Mutating an antibody Fv against an Amphi-Trp domain-containing protein

Our target is an Amphi-Trp domain-containing protein from Bacillota, or possibly one domain of it: MSAKKKQVLFSSEESRSIAEIGDFLIQAGQNLKNKGFFNLIQGDRKIGIRPSEATKLELRYEVKNEARYSFEIEIEWRPGSGNAADKVGIS

We start from this Fv, with its heavy chain (HC) and light chain (LC) each numbered sequentially: VH: QVQLVQSGAEMKKPGASVKVSCKASGYTFTLHGMHWVRQAPGQGLEWMGWINPLFGNTNYAQKFQDWVTMTRDTSINTAYMELRLRSDDTAVYYCARDNNGDGDDDDDDWGQGTLVTVSS VL: DIQMTQSPSFLSASVGDRVTITCRASQGIYNDLAWYQQKPGKAPKLLIYAASKLQRGVPSRFGGSGSGTEFTLTISSLQPEDFATYYCQQGYDFPLTFGPGTKVEIK

Here is the predicted structure of the unmutated complex.
């Protein structure tokens, strides 16, 4: 196992309407906000996305060859940050 | 306020099928998954499966995999559970919507239940 | 499959008592645990989601705690309307599974 190796744990590429994409984002956002996690489901696969309290939000809006536009939302965290945060009890 | 209203009680023989409907109101139907759960008389709750109304994909408990079909019609905010019945399938069948943590105190996240009686 | 157990199966208590119900999962489920109350002839009612979060409108005498494999539901001062059967449910992995239930009865 290499710390430099990128491992893809889930991927999906689907054609969906803007309304369907919007509903997906709302569902993910509601669960993330209210529960601290949301699930990705495809077939029998259910993968919980569980960010720690110490997270980064990165946004990227790009155009390639003046023709293909993309917008990326990236949420980044490290395992175990939540454990350290569990002891925030200085106050 | 969220409501889930199910179709009425059914009496069937083994080998017949039943299709229970669950009409949703008071929320955006595609924003919450829908579960089907049954309860045999005097017994606990048994999860049967789930459908995502947004995409229509499903997951069934293995016990029901060859017997149940879950569908939805987003134009009328209705989920369906169709089951090919066996003699031990007498139960109350519930639809229940996923909880995204955004519920209100007056929400009925579970349908009232549909009694399906299977008699030989 | 993730097996859920509950303890006790039955509980006799008086109005005003503090009640504690335990739920255990056969493997770690983080905090993806819900508690339901069911009265005879009625659909289950959600009390607690994400192990410890109180559903809006549920009385504050209900509380949930735990993570991983062990969870508790506490009723701080039992009321007459709290005599019911209580179920835990894990939502972490398919198939979703319920505990067998804990019936709370009048002592």
């Amino acid at each position: 196992m290499s710390a430099k190796k990128k491992q893809v744990l889930f991927s999906s590429e689907e054609s969906r309407s803007i309304a369907e994409i919007g509903d997906f984002l709302i569902q993910a956002g509601q669960n993330l906000k209210n529960k601290g996690f949301f699930n990705l489901i495809q077939g029998d696969r259910k993968i919980g996305i569980r960010p720690s309290e110490a997270t980064k939000l990165e946004l990227r809006y790009e155009v390639k060859n003046e023709a293909r536009y993309s917008f990326e939302i990236e949420i980044e965290w490290r395992p175990g940050s939540g454990n350290a945060a569990d002891k925030v009890g200085i106050s | 306020q969220v409501q889930l209203v199910q179709s009425g009680a059914e009496m069937k023989k083994p080998g017949a099928s039943v299709k229970v409907s669950c009409k949703a109101s008071g929320y955006t139907f595609t924003l919450h998954g829908m579960h089907w759960v049954r309860q045999a008389p005097g017994q606990g709750l048994e999860w049967m499966g789930w459908i995502n109304p947004l995409f229509g994909n499903t997951n069934y408990a293995q016990k029901f995999q060859d017997w149940v079909t879950m569908t939805r019609d987003t134009s009328i905010n209705t989920a369906y559970m169709e089951l090919r019945l066996r003699s031990d399938d007498t139960a109350v069948y519930y639809c229940a919507r996923d909880n995204n943590g955004d519920g209100d105190d007056d929400d009925d996240d579970w349908g009232q239940g549909t009694l399906v009686t299977v008699s030989s | 499959d993730i097996q859920m157990t509950q303890s006790p199966s039955f509980l006799s208590a008086s109005v005003g008592d503090r009640v504690t119900i335990t739920c255990r999962a056969s493997q770690g489920i983080y905090n993806d645990l819900a508690w339901y109350q069911q009265k005879p002839g009625k659909a289950p009612k959600l009390l607690i989601y994400a192990a410890s979060k109180l559903q809006r409108g549920v009385p504050s005498r209900f509380g949930g705690s735990g993570s991983g494999t062990e969870f508790t539901l506490t009723i701080s001062s039992l009321q007459p309307e709290d005599f019911a059967t209580y179920y835990c449910q894990q939502g972490y992995d398919f198939p979703l599974t319920f505990g067998p239930g804990t019936k709370v009865e009048i002592k």

Every structure and binding outcome here is a computational prediction, and none comes from an assay.

1. Here's what HC N57E and LC N31W do to this binder: they leave predicted affinity about unchanged. HC Asn57 only grazes target Ile41, whereas glutamate packs against it and hydrogen-bonds to the Gly43 backbone. At LC 31, tryptophan trades a hydrogen bond to target Arg50 for one to the Lys35 backbone, and lies against Gly36, Phe37 and Arg50. More contact need not mean a better design, and the start remains the running best.

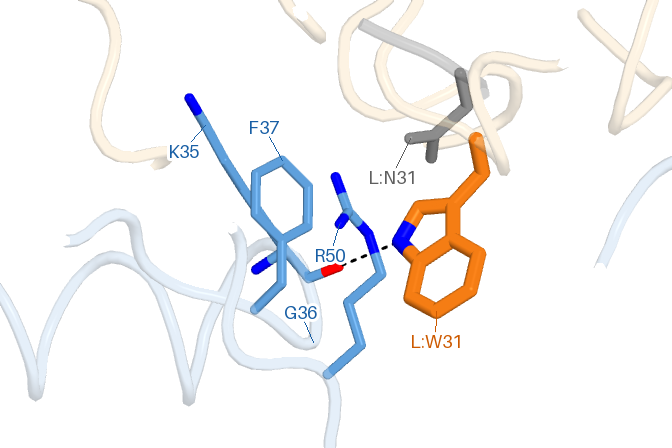
LC N31W, with the old side chain gray, the new one orange, and target Lys35, Gly36, Phe37 and Arg50 blue. In every panel, a dashed line is a polar contact in that particular model; the text follows the consensus of the predictions, so the two can differ.

2. The binder is changed by HC L54H and LC K53Q. What follows for predicted binding is severe impairment. In the running best, HC Leu54 rests against target Glu20 and Asp23, and LC Lys53 against Asn34. This candidate cannot be placed reliably on the target, so lost packing is only a guess at the cause.

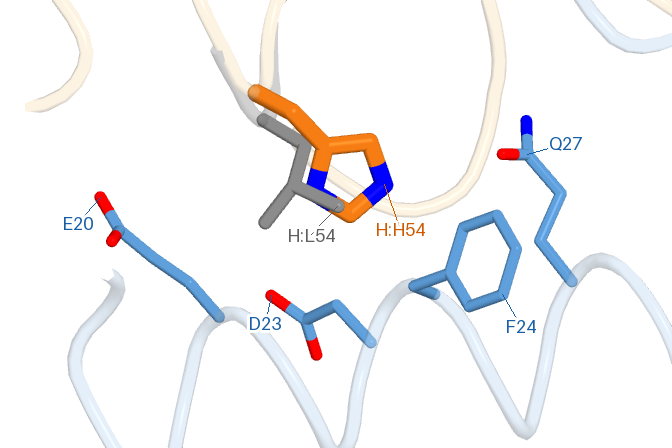
HC L54H beside target Glu20, Asp23, Phe24 and Gln27.

3. I'd call LC G91E with LC F94D a heavy loser for predicted binding. In the original CDR-L3, the Gly91 backbone hydrogen-bonds to target Lys46, and LC Phe94 covers target Ile41 and Lys46. Acids near a lysine sound attractive, but no trustworthy complex emerges. Perhaps a short aspartate cannot replace the ring's nonpolar surface.

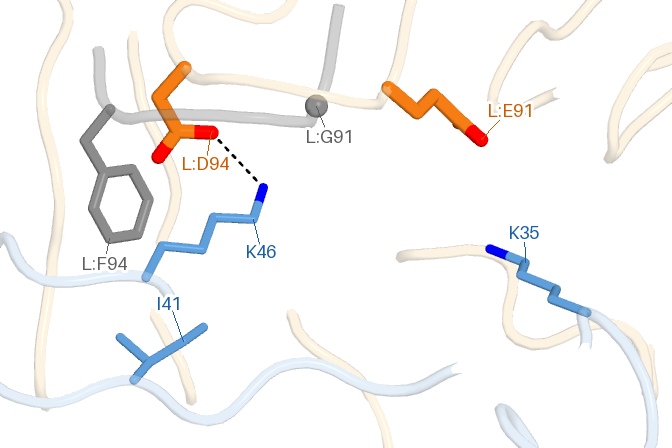
LC F94D and LC G91E near target Lys35, Ile41 and Lys46.

4. Regarding the target, the candidate with HC L31N and LC F94L is predicted to be a far worse binder than the running best. HC Leu31 normally lies along a target helix at Asp23, Ile26 and Gln27. Asparagine makes that position polar, while LC 94 loses its ring. Either could weaken packing, but without a dependable pose I can't say which.

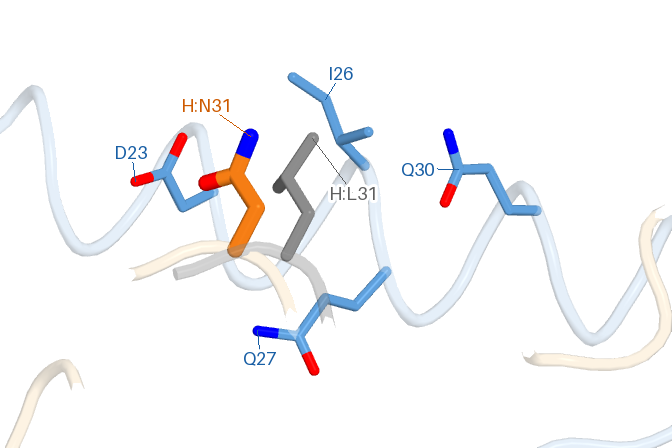
HC L31N, laid onto the earlier design's pose, with target Asp23, Ile26, Gln27 and Gln30.

5. Here's what HC N59R and LC G91E do: they lower predicted affinity. HC Asn59 hydrogen-bonds to target Asp44; arginine merely leans on Gly43 and Asp44, forming no salt bridge despite its charge. LC Glu91 keeps the backbone bond to target Lys46, so I suspect the bond lost at HC 59.

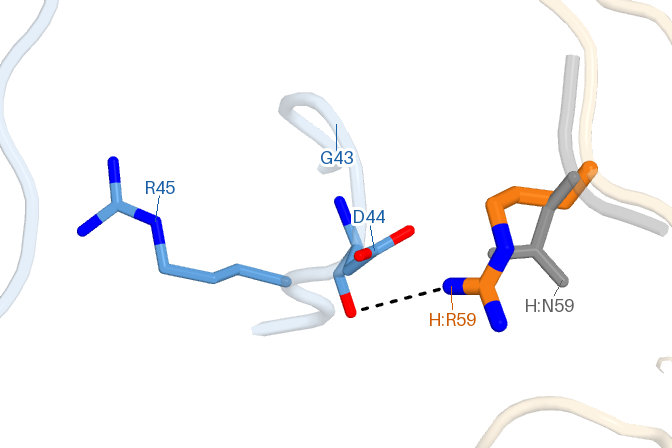
HC N59R beside target Gly43, Asp44 and Arg45.

6. The binder is changed by HC T30Q and LC G91E. What follows for computed binding is little net effect. Like threonine, HC Gln30 hydrogen-bonds to target Asp23 and keeps the backbone bond to Gln27, adding some packing on Asp23. LC Glu91 again holds its backbone bond. It seems tolerable, which points toward its partner mutations in candidates 3 and 5.

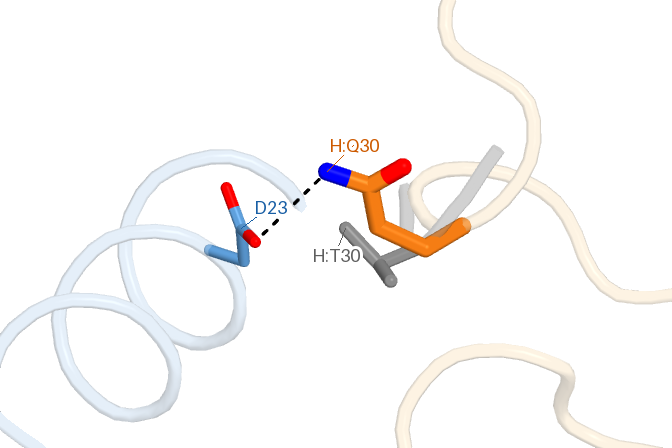
HC T30Q beside target Asp23.

7. I'd call LC Y49H with LC Y92F a loser for predicted binding. At framework position LC 49, histidine still meets target Lys35, and either ring at LC 92 only brushes target Lys46 and Arg50. Those contacts explain little. Elsewhere, HC Gly101 and LC Lys53 both let go of target Asn34, which may contribute.

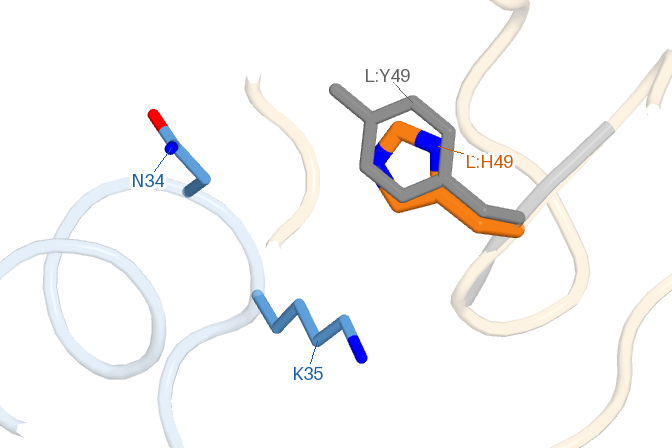
LC Y49H beside target Asn34 and Lys35.

8. Against this target, the candidate with LC D32W and LC Y49Q is expected to bind far worse than the running best. LC Asp32 ordinarily touches target Phe37 and forms a salt bridge with Arg50, while LC Tyr49 rests on target Lys35. The new binding geometry is uncertain, but replacing a paired charge with a bulky ring could be costly, as could losing the tyrosine.

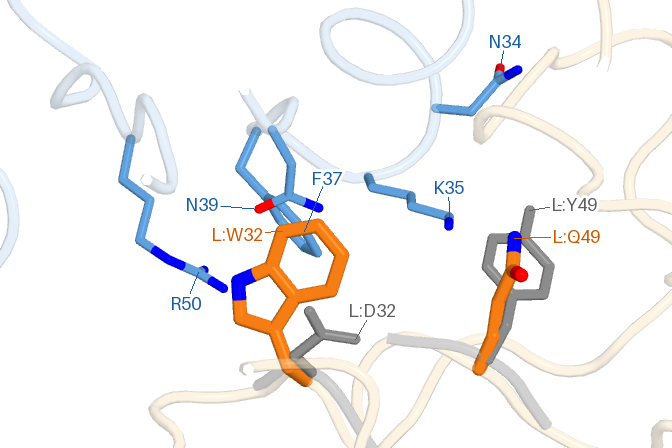
LC D32W and LC Y49Q, laid onto the earlier design's pose, with target Lys35, Phe37 and Arg50.

9. Here's what HC N59Y and LC F94E do to this binder: they reduce modelled affinity. HC Tyr59 touches target Asp44 without the old hydrogen bond. LC Glu94 gains a salt bridge to target Lys46 but gives up Ile41, and CDR-H3 loses hydrogen bonds to target Asn31 and Asn34. The new charge pair apparently cannot cover those losses.

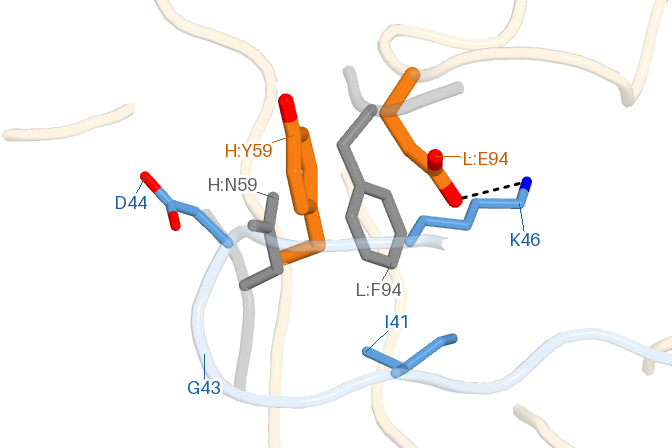
LC F94E and HC N59Y with target Ile41, Gly43, Asp44 and Lys46.

10. The binder is changed by HC N57Y and LC Y49F. What follows for predicted binding is essentially no change. HC 57 goes from grazing target Ile41 to hydrogen-bonding with Arg16, with no evident benefit. LC Phe49 rests on target Lys35 as tyrosine does, suggesting that the hydroxyl is dispensable. We keep the starting design.

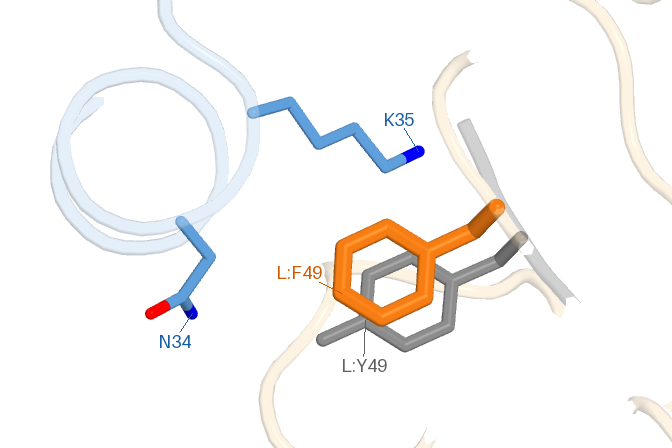
LC Y49F beside target Asn34 and Lys35.

11. I'd call HC L31I with HC D102S neutral for predicted binding. HC Ile31 still packs against target Asp23 and Ile26, though no longer Gln27. HC Ser102 drops the aspartate's hydrogen bond to target Gln30, and bonds to target Gln27, Asn31 and Asn34 disappear elsewhere. This polar patch seems to tolerate some rearrangement.

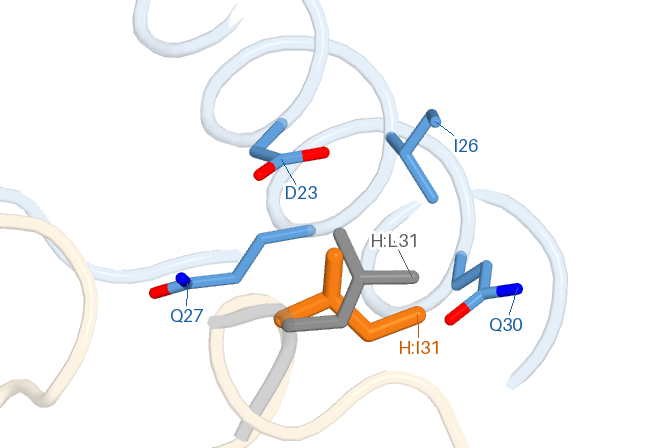
HC L31I beside target Asp23, Ile26, Gln27 and Gln30.

12. Regarding the target, the candidate with HC L31R and LC L96D is predicted to be a better binder than the running best. Arginine's long stem preserves leucine's packing on target Asp23 and Ile26, while its charged tip adds a salt bridge to Asp23. LC Leu96 hardly reaches target Lys46, but aspartate forms a salt bridge with it. Nearby, LC Asp93 now pairs with target Arg45 and hydrogen-bonds to the Lys46 backbone. Matching charges plausibly explain the gain, though I can't divide the credit. Both mutations go forward in the new running best.

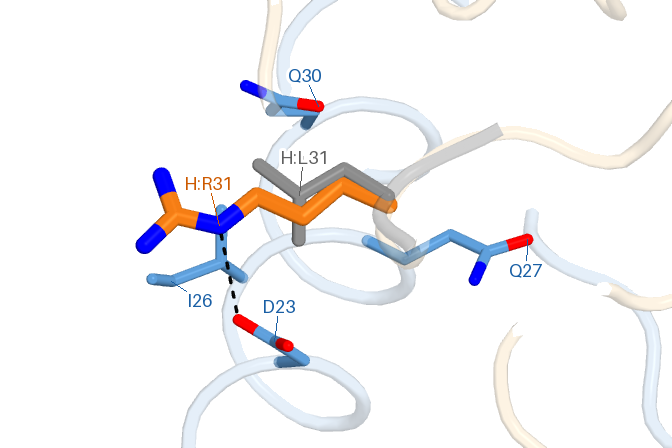
HC L31R beside target Asp23, Ile26, Gln27 and Gln30.

13. Here's what LC Y30F and LC D93E do: they lower expected affinity. The ring at LC 30 stays on target Arg50, exchanging Asp86 for Asn83. LC Glu93 loses both the salt bridge to target Arg45 and the bond to the Lys46 backbone. Its charge is unchanged, so side-chain length may matter here.

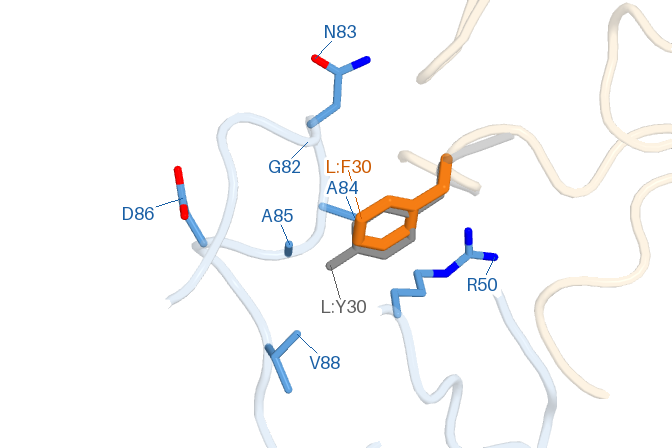
LC Y30F among target residues including Arg50, Asn83 and Asp86.

14. The binder is changed by LC Y30E and LC F94W. What follows for predicted binding is impairment. LC Glu30 gains a salt bridge to target Arg50 but leaves Asp86, and LC Trp94 adds target Asp44 to its Ile41 and Lys46 contacts. However, LC Asp93 loses its bonds to target Arg45 and Lys46, perhaps because the larger ring disturbs its neighbour.

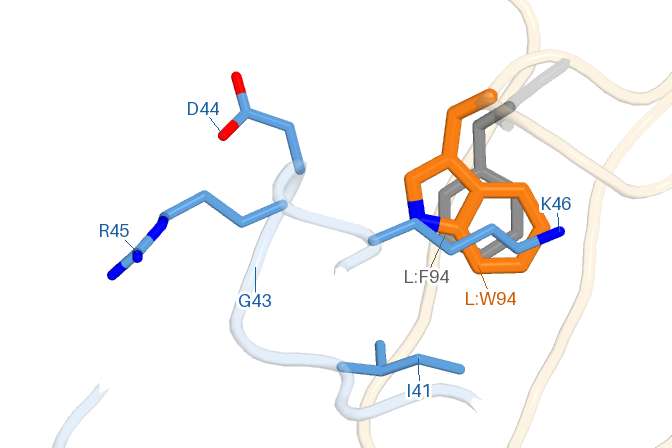
LC F94W with target Ile41, Gly43, Asp44, Arg45 and Lys46.

15. I'd call HC N59S with LC N31W a winner for predicted binding. In the running best, HC Asn59 now only skims target Gly43 and Asp44; the smaller serine packs against Asp44 and hydrogen-bonds to it. LC Trp31 again swaps the bond to target Arg50 for one to the Lys35 backbone, spreading over Gly36, Phe37 and Arg50. The same tryptophan brings no net gain in candidate 1, so the difference may lie in its partner mutation or the changed background. Both mutations are kept.

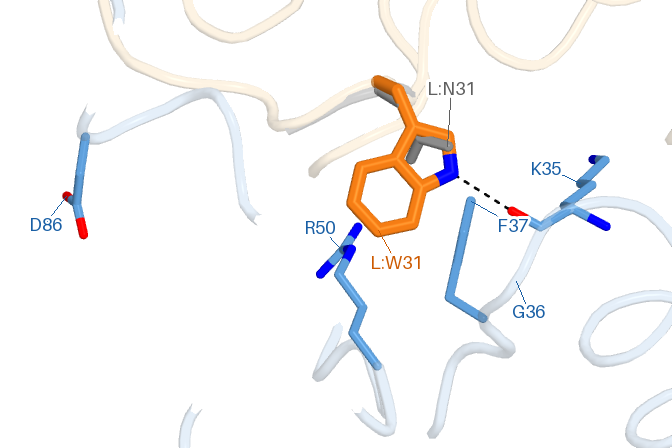
LC N31W with target Lys35, Gly36, Phe37, Arg50 and Asp86.

The best design overall is candidate 15, carrying HC L31R, HC N59S, LC N31W and LC L96D: VH: QVQLVQSGAEMKKPGASVKVSCKASGYTFTRHGMHWVRQAPGQGLEWMGWINPLFGNTSYAQKFQDWVTMTRDTSINTAYMELRLRSDDTAVYYCARDNNGDGDDDDDDWGQGTLVTVSS VL: DIQMTQSPSFLSASVGDRVTITCRASQGIYWDLAWYQQKPGKAPKLLIYAASKLQRGVPSRFGGSGSGTEFTLTISSLQPEDFATYYCQQGYDFPDTFGPGTKVEIK

It is predicted to bind far better than the start, with moderate confidence in the modelled interface.

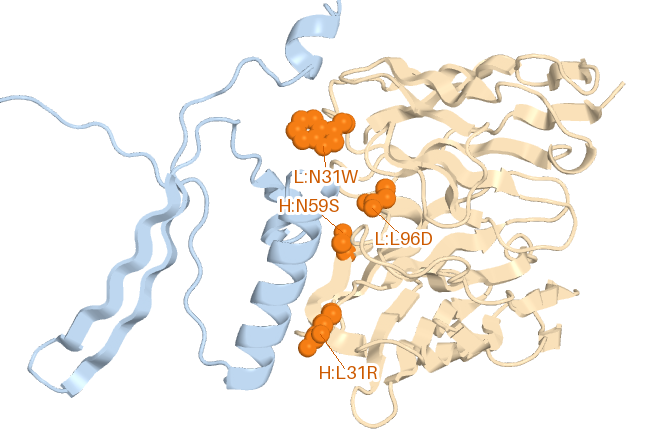
The whole final complex, with the target pale blue, the binder pale orange and the side chains that differ from the start as orange spheres.

So what does this target want? Along its helical face, the predictions favor a long, positive side chain at HC 31 for target Asp23 and Ile26, a hydrogen-bonding residue at HC 30, and retaining HC Leu54. HC Asn100 supplies polar contacts to target Gln30, Asn31 and Asn34.

From target Ile41 to Lys46, they favor aspartates at LC 93 and LC 96, a small hydrogen-bonding residue at HC 59, and phenylalanine at LC 94, which shares target Ile41 with HC Trp50. Around target Lys35, Phe37 and Arg50, they favor aromatics: tyrosine at LC 30, tryptophan at LC 31, and tyrosine or phenylalanine at LC 49, with LC Asp32 retained.

Because the mutations come in pairs, the warnings are tentative. The predictions disfavor bulk at HC 59 or LC 32, histidine or glutamine at LC 49, lengthening LC Asp93, and replacing LC Phe94. New salt bridges fare best when the surrounding packing and charge pairs survive.